# Questions for a Binder on a Cupredoxin-like Surface

What does a small protein meet when it settles onto this target, an EfeO-type cupredoxin-like domain-containing protein from bacteria? It meets mostly grease: loops rich in phenylalanine and methionine, bordered on one side by a strand carrying lysines and on the other by a lone aspartate.

Target sequence: MRRAPWLLAALVLTSCTSGLKRPVHEVTAAYSGSVQRVTIVAHTYWFDPNRVKLKAGQEVELTVKNGAFMVPHNLTCFEKDAGIEVSANLGMFMGKKTVKFTPTQPGEYEFFCHVDSHSKHGMKGTFVVVP

Starting binder, 94 residues: DEKKAARELVKKFKEIVKEIAEEDDDGEEDDDDFTDNDKKVLKSMAKVFKEYKKENPKAVEIAYKLLEDMAKENGEESRKMFKKFIKRLKKAVQ

The greasy centre is the target's F69, M70, P72, M92, F93 and M94. The lysines are K96 and K97, and the aspartate is D116. The binder covers them with four helices and the loops between. Helix 1 brings F13, K14, V17 and A21 to the centre, and helix 4 brings M81, F82 and F85. D38 on helix 2 hydrogen-bonds to the target's backbone at M92 and F93, while the loop after helix 1 runs along the lysine strand.

Structures and binding verdicts alike are computed here; none comes from an experiment. Each round changes the template, the best design so far.

## Round 1: K14Y and L67M

What happens when helix 1 trades a lysine for a tyrosine, K14Y, and helix 3 trades a leucine for a methionine, L67M? The pair is more likely to bind, by the model, and becomes the template. K14 already lies against the target's F69, and Y14 does the same. Residue 67 only grazes the target's M70 before and after. An aromatic ring probably suits a phenylalanine neighbour better than a charged chain does, though the two mutations are not separated.

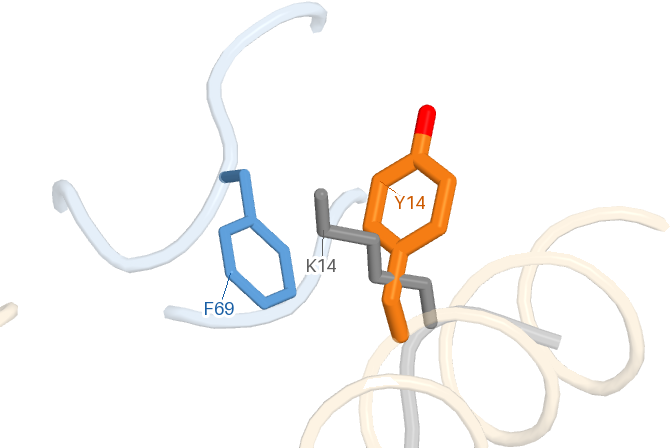
The K14Y mutation, with the old side chain in gray, the new one in orange and the target's F69 in blue. Dashes in these pictures mark polar contacts in a single prediction; the discussion ignores those that don't recur across predictions.

## Round 2: F13Y, E22I, D38E and F82Y

Can four positions on three helices change together: F13Y and E22I on helix 1, D38E on helix 2, F82Y on helix 4? This version ranks lower in the prediction, and the template stays. The model finds no dependable placement for it, so only the old contacts can be read. F13 and F82 sit among the target's F69, M70, M92 and F93, D38 holds the backbone of M92, and E22 brushes K96. New hydroxyls in a greasy pocket may cost something, but no single mutation can be blamed.

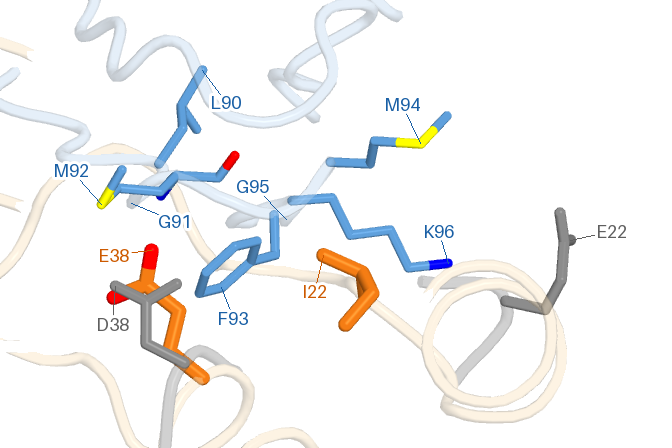
D38E and E22I, laid onto the earlier design's pose, near the target's G91, M92, F93 and K96.

## Round 3: D25R and T35K

How does the loop region beside the lysine strand take two positive charges, D25R and T35K? The result is a predicted loss, and the mutations are dropped. D25 lightly touches the target's K96 and K97; R25 still grazes K96. K35 keeps T35's faint contacts with N89, L90 and G91 and adds K97. The likely reason is charge, since like now faces like. Binder residues F34 and F85 both gain contact with M92, yet that does not rescue the ranking.

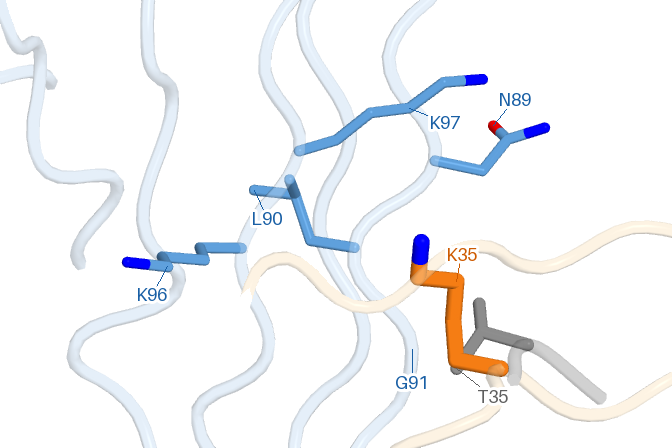
T35K beside the target's N89, L90, G91, K96 and K97.

## Round 4: F13Y and D30P

What if F13Y returns, this time with D30P in the loop after helix 1? The design falls far behind in the prediction, and the template is kept. F13 nestles against the target's F69, M70 and F93, whereas D30 has no steady contact. The variant has no reliable modelled pose, so its new contacts are unknown. Proline stiffens a chain, which may disturb this loop, but the tyrosine could equally be at fault.

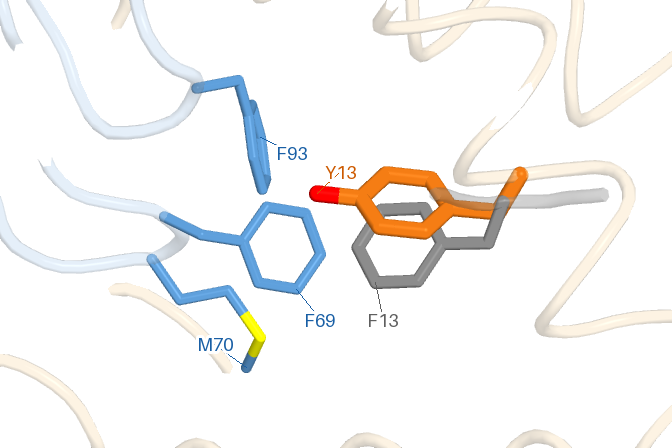
F13Y, laid onto the earlier design's pose, with the target's F69, M70 and F93.

## Round 5: Y14R

Does position 14 accept a positive charge again, now as arginine? Y14R alone is expected to reduce affinity, so Y14 remains. The tyrosine rests on the target's F69; the arginine finds no steady partner, and the whole binder shifts. N74, in the loop before helix 4, also loses its side-chain hydrogen bond to the backbone of the target's M70. A charged group is probably a poorer match than an aromatic ring for this greasy spot.

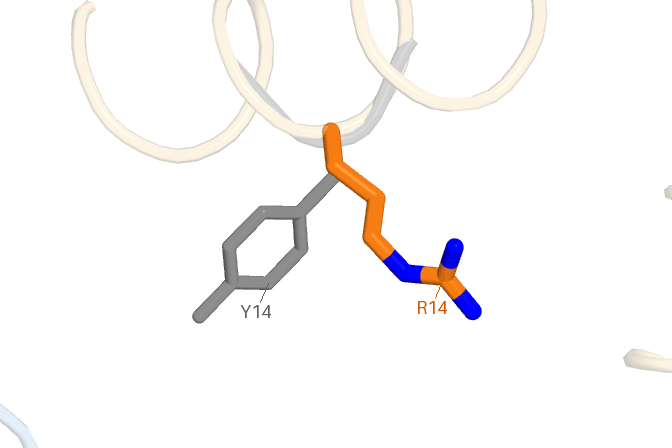
Y14R, with the old binder laid onto the new pose and no target residue close enough to be drawn.

## Round 6: Y14W and D30E

Would a larger aromatic do at position 14, with D30E alongside in the loop? By the model, this pair is less likely to bind, and the template holds. W14 still lies on the target's F69, as Y14 does, and residue 30 has no steady contact either way. T35 even gains a contact with N89. The contacts do not explain the drop.

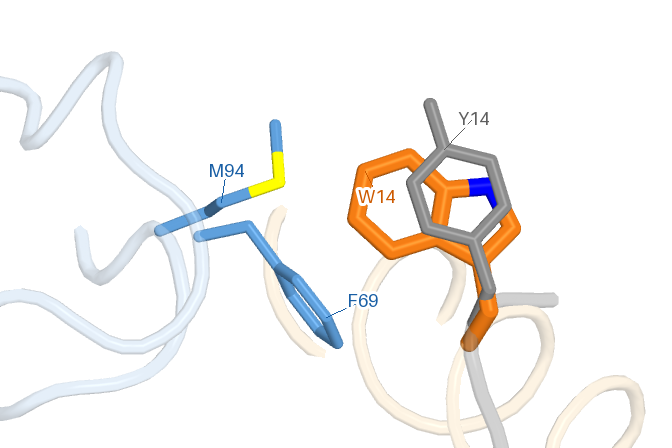
Y14W with the target's F69 and M94.

## Round 7: F13H, D25W, A71V and S78M

What do four scattered mutations do together: F13H on helix 1, D25W in the loop, A71V on helix 3 and S78M on helix 4? They come out behind in the prediction and are not kept. H13 retains the target's F69 and F93 but loses M70, while M78 adds V71 to P72. W25 and V71 of the binder touch as lightly as their predecessors did. Elsewhere, D38 leaves G91, F82 leaves M92, and N74 loses its bond to M70's backbone. Histidine's polarity may suit the pocket less well, but four mutations share the result.

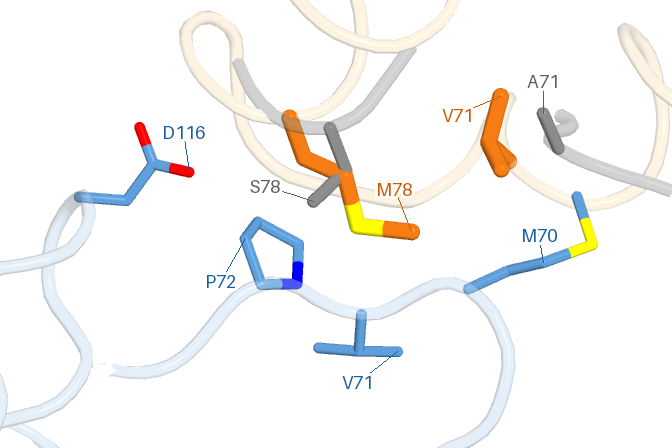
S78M and A71V near the target's M70, V71, P72 and D116.

## Round 8: V41D

What does one negative charge do in the middle of helix 2? V41D, tested alone, ranks lower by the model, and V41 stays. The valine sits against the target's F93. With aspartate there, the model no longer settles on a dependable pose. The likely reason is simple: a charged group gives up its water to sit beside an aromatic ring and gets little in return.

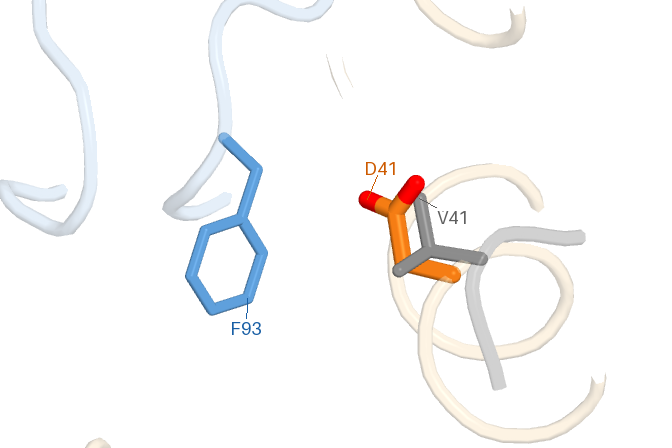
V41D beside the target's F93.

## Round 9: A21L, E28Q, E29Q and D38K

Can helix 1 take a bulkier side chain, A21L, while the loop loses two charges, E28Q and E29Q, and helix 2 reverses one, D38K? The predicted loss is large, and the template is unchanged. Before the mutations, A21 lies on the target's M94, E29 brushes K97, E28 touches nothing steadily, and D38 meets G91 and F93 while bonding to M92's backbone. Afterwards no trustworthy pose remains. Losing D38's bond is a plausible cause, but not an isolated one.

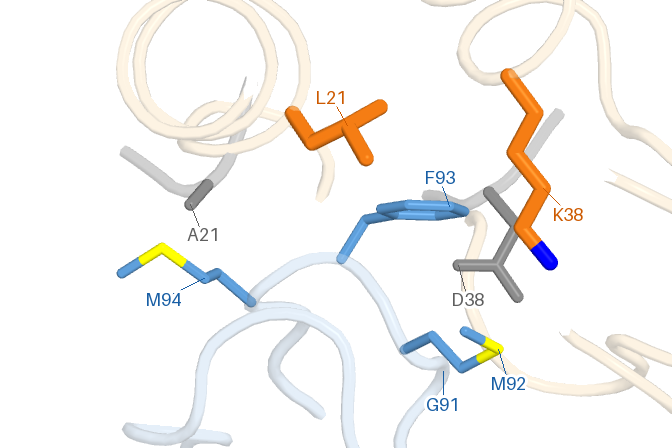
A21L and D38K with the target's G91, M92, F93 and M94.

## Round 10: F82L

Does helix 4 need its phenylalanine at position 82? F82L, made alone, is expected to enhance affinity, and it joins the template. F82 touches the target's M70, M92 and F93; L82 keeps both methionines and gives up F93. A smaller, flexible greasy chain may simply fit better between methionines, and other binder residues, F13 and V41 among them, still cover F93.

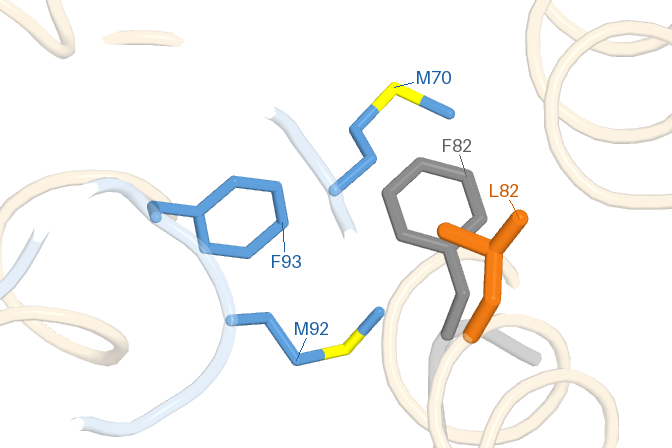
F82L with the target's M70, M92 and F93.

## Round 11: E77K

What if the glutamate near the target's aspartate becomes a lysine? E77K ranks about level with the template in the prediction, so it is not adopted. E77 touches V115, and its side chain bonds to D116's backbone, yet its charge sits close to D116's own negative charge. K77 loses those side-chain contacts, removes the like charge and rests on P72. The backbone hydrogen bond from residue 77 to D116 survives. Gains and losses may roughly cancel.

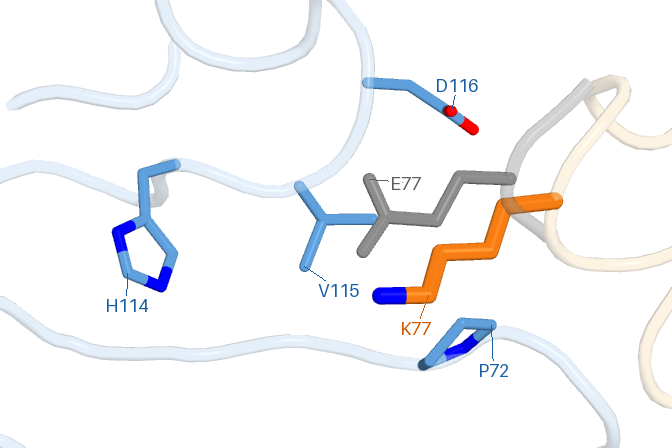
E77K near the target's P72, H114, V115 and D116.

## Round 12: D25E and M81V

How do a longer acid in the loop, D25E, and a shorter greasy chain on helix 4, M81V, fare together? They fall far behind in the prediction, and the template stands. E25 keeps the backbone-to-backbone hydrogen bond with the target's K96 and even gains L90. V81 keeps M92 but loses P72. The shorter valine's lost reach is the likelier weakness, though the pair leaves that unproven.

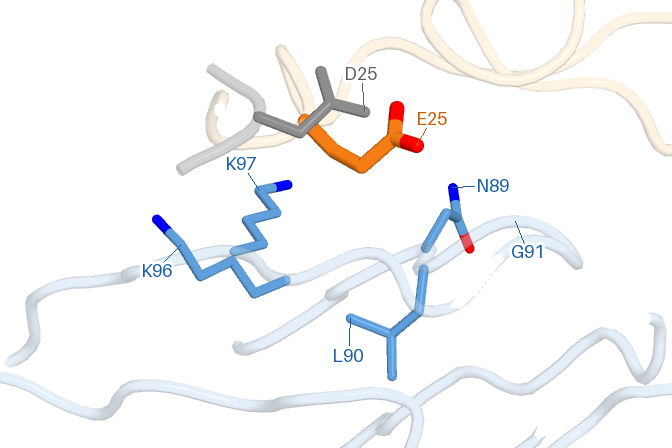
D25E along the target's N89, L90, G91, K96 and K97.

## Round 13: Y14F and S78L

Are two hydroxyls dispensable, one on helix 1, Y14F, and one on helix 4, S78L? The double mutant is far less likely to bind, by the model, and is set aside. Y14 covers the target's F69 and M94. S78 leans on P72 and reaches D116 through both its backbone and its side chain. No reliable pose emerges for the variant. Leucine cannot replace the serine side chain's hydrogen bond, which may matter, but the phenylalanine is not cleared.

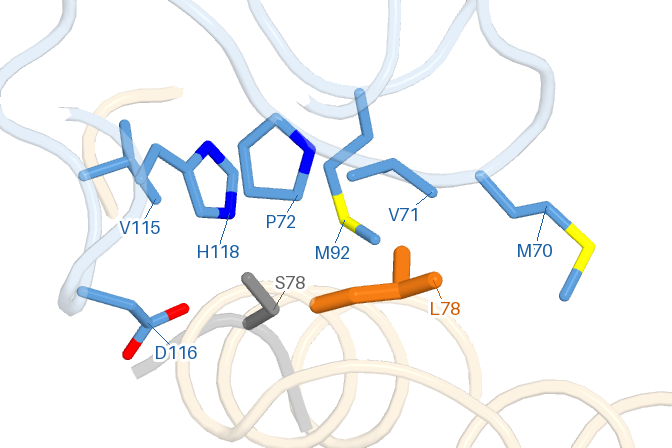
S78L, laid onto the earlier design's pose, around the target's P72, M92, V115 and D116.

## Round 14: M67K and G75P

What follows from a charge on helix 3, M67K, and a proline in the loop before helix 4, G75P? A large predicted loss follows, and neither is kept. M67 sits on the target's M70, and G75 just brushes D116. The model offers no dependable pose for the variant. A charged lysine is a poor swap beside a methionine, while proline may strain a turn that glycine allows; the two effects cannot be told apart.

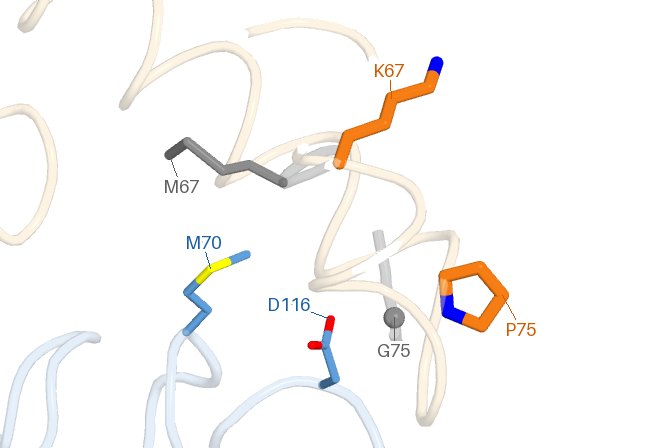
M67K and G75P, laid onto the earlier design's pose, with the target's M70 and D116.

## Round 15: F13W and K18H

Can helix 1 carry a tryptophan at 13 and a histidine at 18? With F13W and K18H the design ranks lower in the prediction, and the template persists. Both new residues keep their old partners: W13 touches the target's F69, M70 and F93, and H18 touches M94. The losses lie elsewhere: D24 drops its bond to T98, E29 leaves N89 and M81 leaves M92, against one gain, F85 on M92. Tryptophan's extra bulk may nudge the binder out of place.

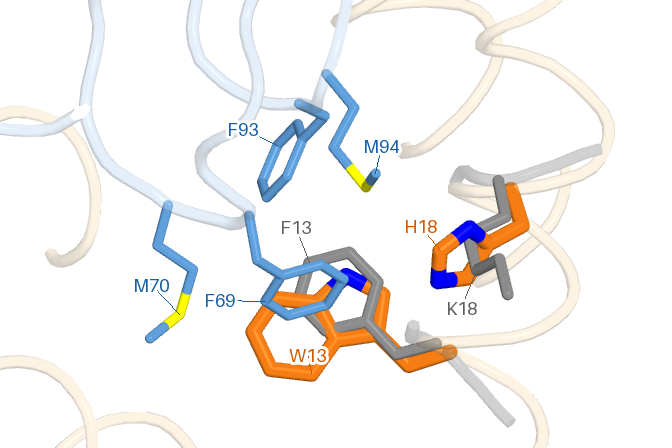
F13W and K18H with the target's F69, M70, F93 and M94.

## Round 16: D24N and E77K

What if E77K comes back with D24N, which removes a negative charge from the loop? Together they come out ahead in the prediction and form the new template. N24 keeps its contact with the target's K96 and its hydrogen bond to T98 but loses the salt bridge to K96. K77 keeps its backbone bond to D116. E77K alone made no real difference, so the gain points to D24N or to the pairing. The contacts do not show why.

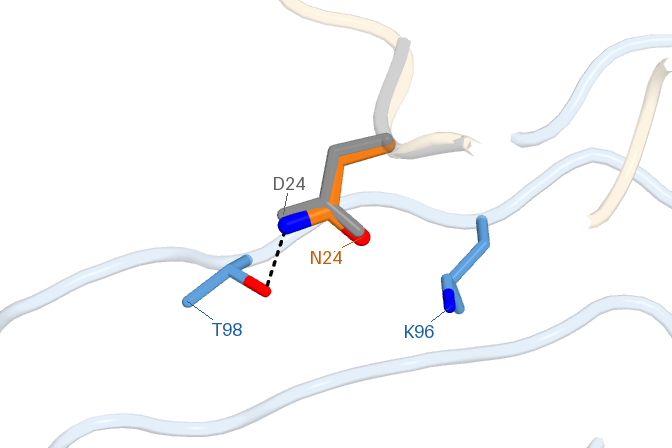
D24N beside the target's K96 and T98.

## Round 17: V17A, D25E, D26A and K39N

How does the design respond when helix 1 is trimmed by V17A, the loop changes through D25E and D26A, and helix 2 takes K39N? The model places this set higher, a predicted gain, and it becomes the template. A17 only skims the target's F69, F93 and M94, where V17 sat firmly. In exchange, E25's side chain bonds to T98's backbone, and A26 settles on L90 and forms a backbone-to-backbone bond with K96. N24 loses its contacts, and residue 39 has none. The better-seated loop may outweigh the trimmed helix, but credit stays shared.

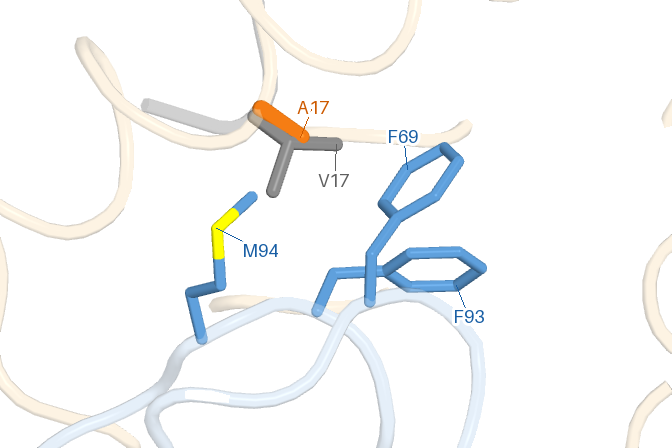
V17A near the target's F69, F93 and M94.

## Round 18: E22T and K77E

Does the template tolerate E22T at the end of helix 1 and a return to glutamate at 77? The pair falls far behind in the prediction and is rejected. In the template, the backbones of E22 and K77 bond to the target's K96 and D116. In the variant, T22 grazes Y45 and E77 grazes K65, so the binder has moved elsewhere. Glutamate restores a like charge near D116, but earlier templates carried it, so that alone is a weak explanation.

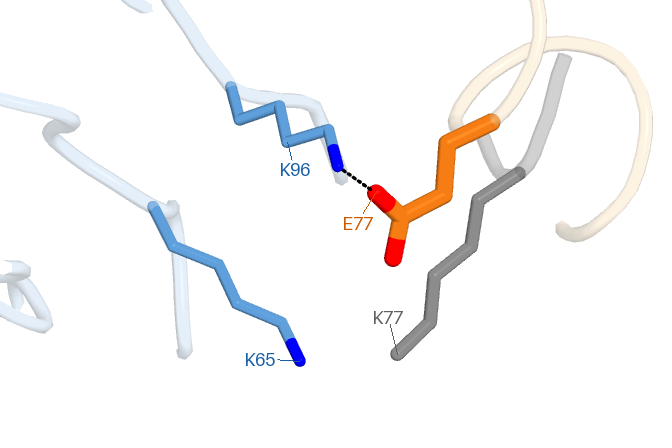
K77E, with the old binder laid onto the new pose, and the target's K65 and K96.

## Round 19: F13T, A26K, N74D and E76F

What if F13T shrinks a helix 1 aromatic, A26K and N74D add charges in two loops, and E76F puts an aromatic at the start of helix 4? The model predicts a large loss, and the template is retained. T13 only skims the target's F69. K26 loses both L90 and the backbone bond to K96, F76 loses its backbone bond to D116, and D74 touches Y45 and V71 faintly. A17 gains F69 and F93, which is not enough. Threonine is probably too small to fill phenylalanine's place, though four mutations act at once.

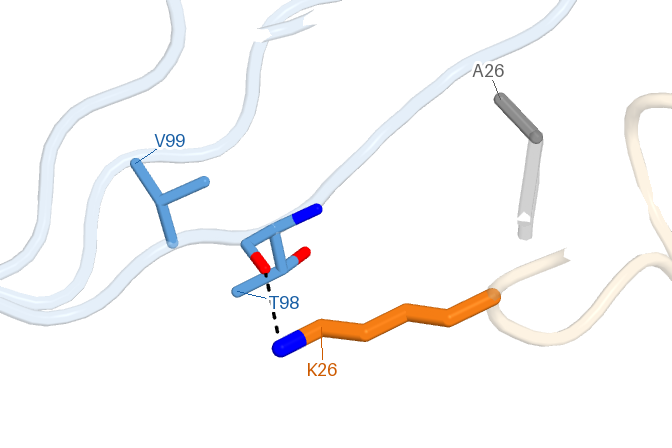
A26K, with the old binder laid onto the new pose, and the target's T98 and V99.

## What this target wants from a binder

The best design is the template formed in round 17, which the model ranks far above the starting binder.

Final sequence: DEKKAARELVKKFYEIAKEIAEENEAGEEDDDDFTDNDNKVLKSMAKVFKEYKKENPKAVEIAYKLMEDMAKENGEKSRKMLKKFIKRLKKAVQ

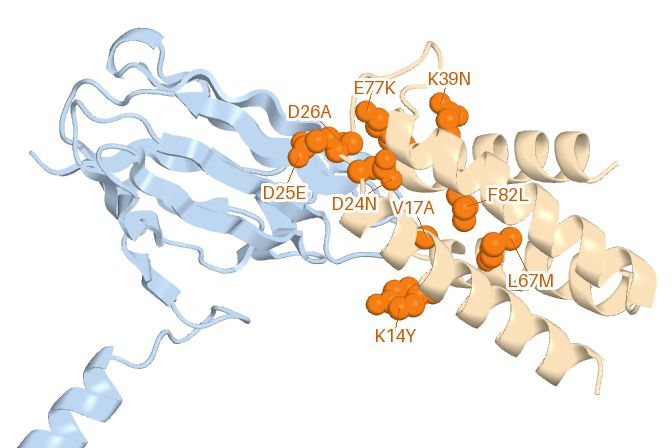
The whole final complex, with the target in pale blue, the binder in pale orange and the side chains that differ from the start as orange spheres.

What do the predictions favor? First, a greasy, well-fitted centre. F13 faces the target's F69 and F93, and every replacement tried there ranks lower, though always in company. Tyrosine is the best residue seen at 14; arginine alone does worse. V41 should stay uncharged against F93. At 82, leucine beats phenylalanine in a clean test, so bigger is not always better. M67 and M81 suit the methionine and proline surface, although their replacements were only tried alongside other mutations.

Second, polar groups at the edges. D38 holds the target's backbone at M92 and F93, and both versions that changed it rank lower, again in company. S78 is a small polar residue that can bond to D116, and larger greasy replacements appear only in losing sets. At 77, lysine and glutamate are nearly equal when tested alone.

Third, a loop that lies close along the lysine strand. E25 and A26 do this in the final design, by bonding to the backbone of T98 and K96. Positive charges at 25, 35 and 26 appear only in lower-ranked designs, which fits repulsion from K96 and K97 without proving it.

What is best avoided, then? The predictions speak against charge in the greasy centre, and they give reason for caution about extra bulk on helix 1 and proline in the loops.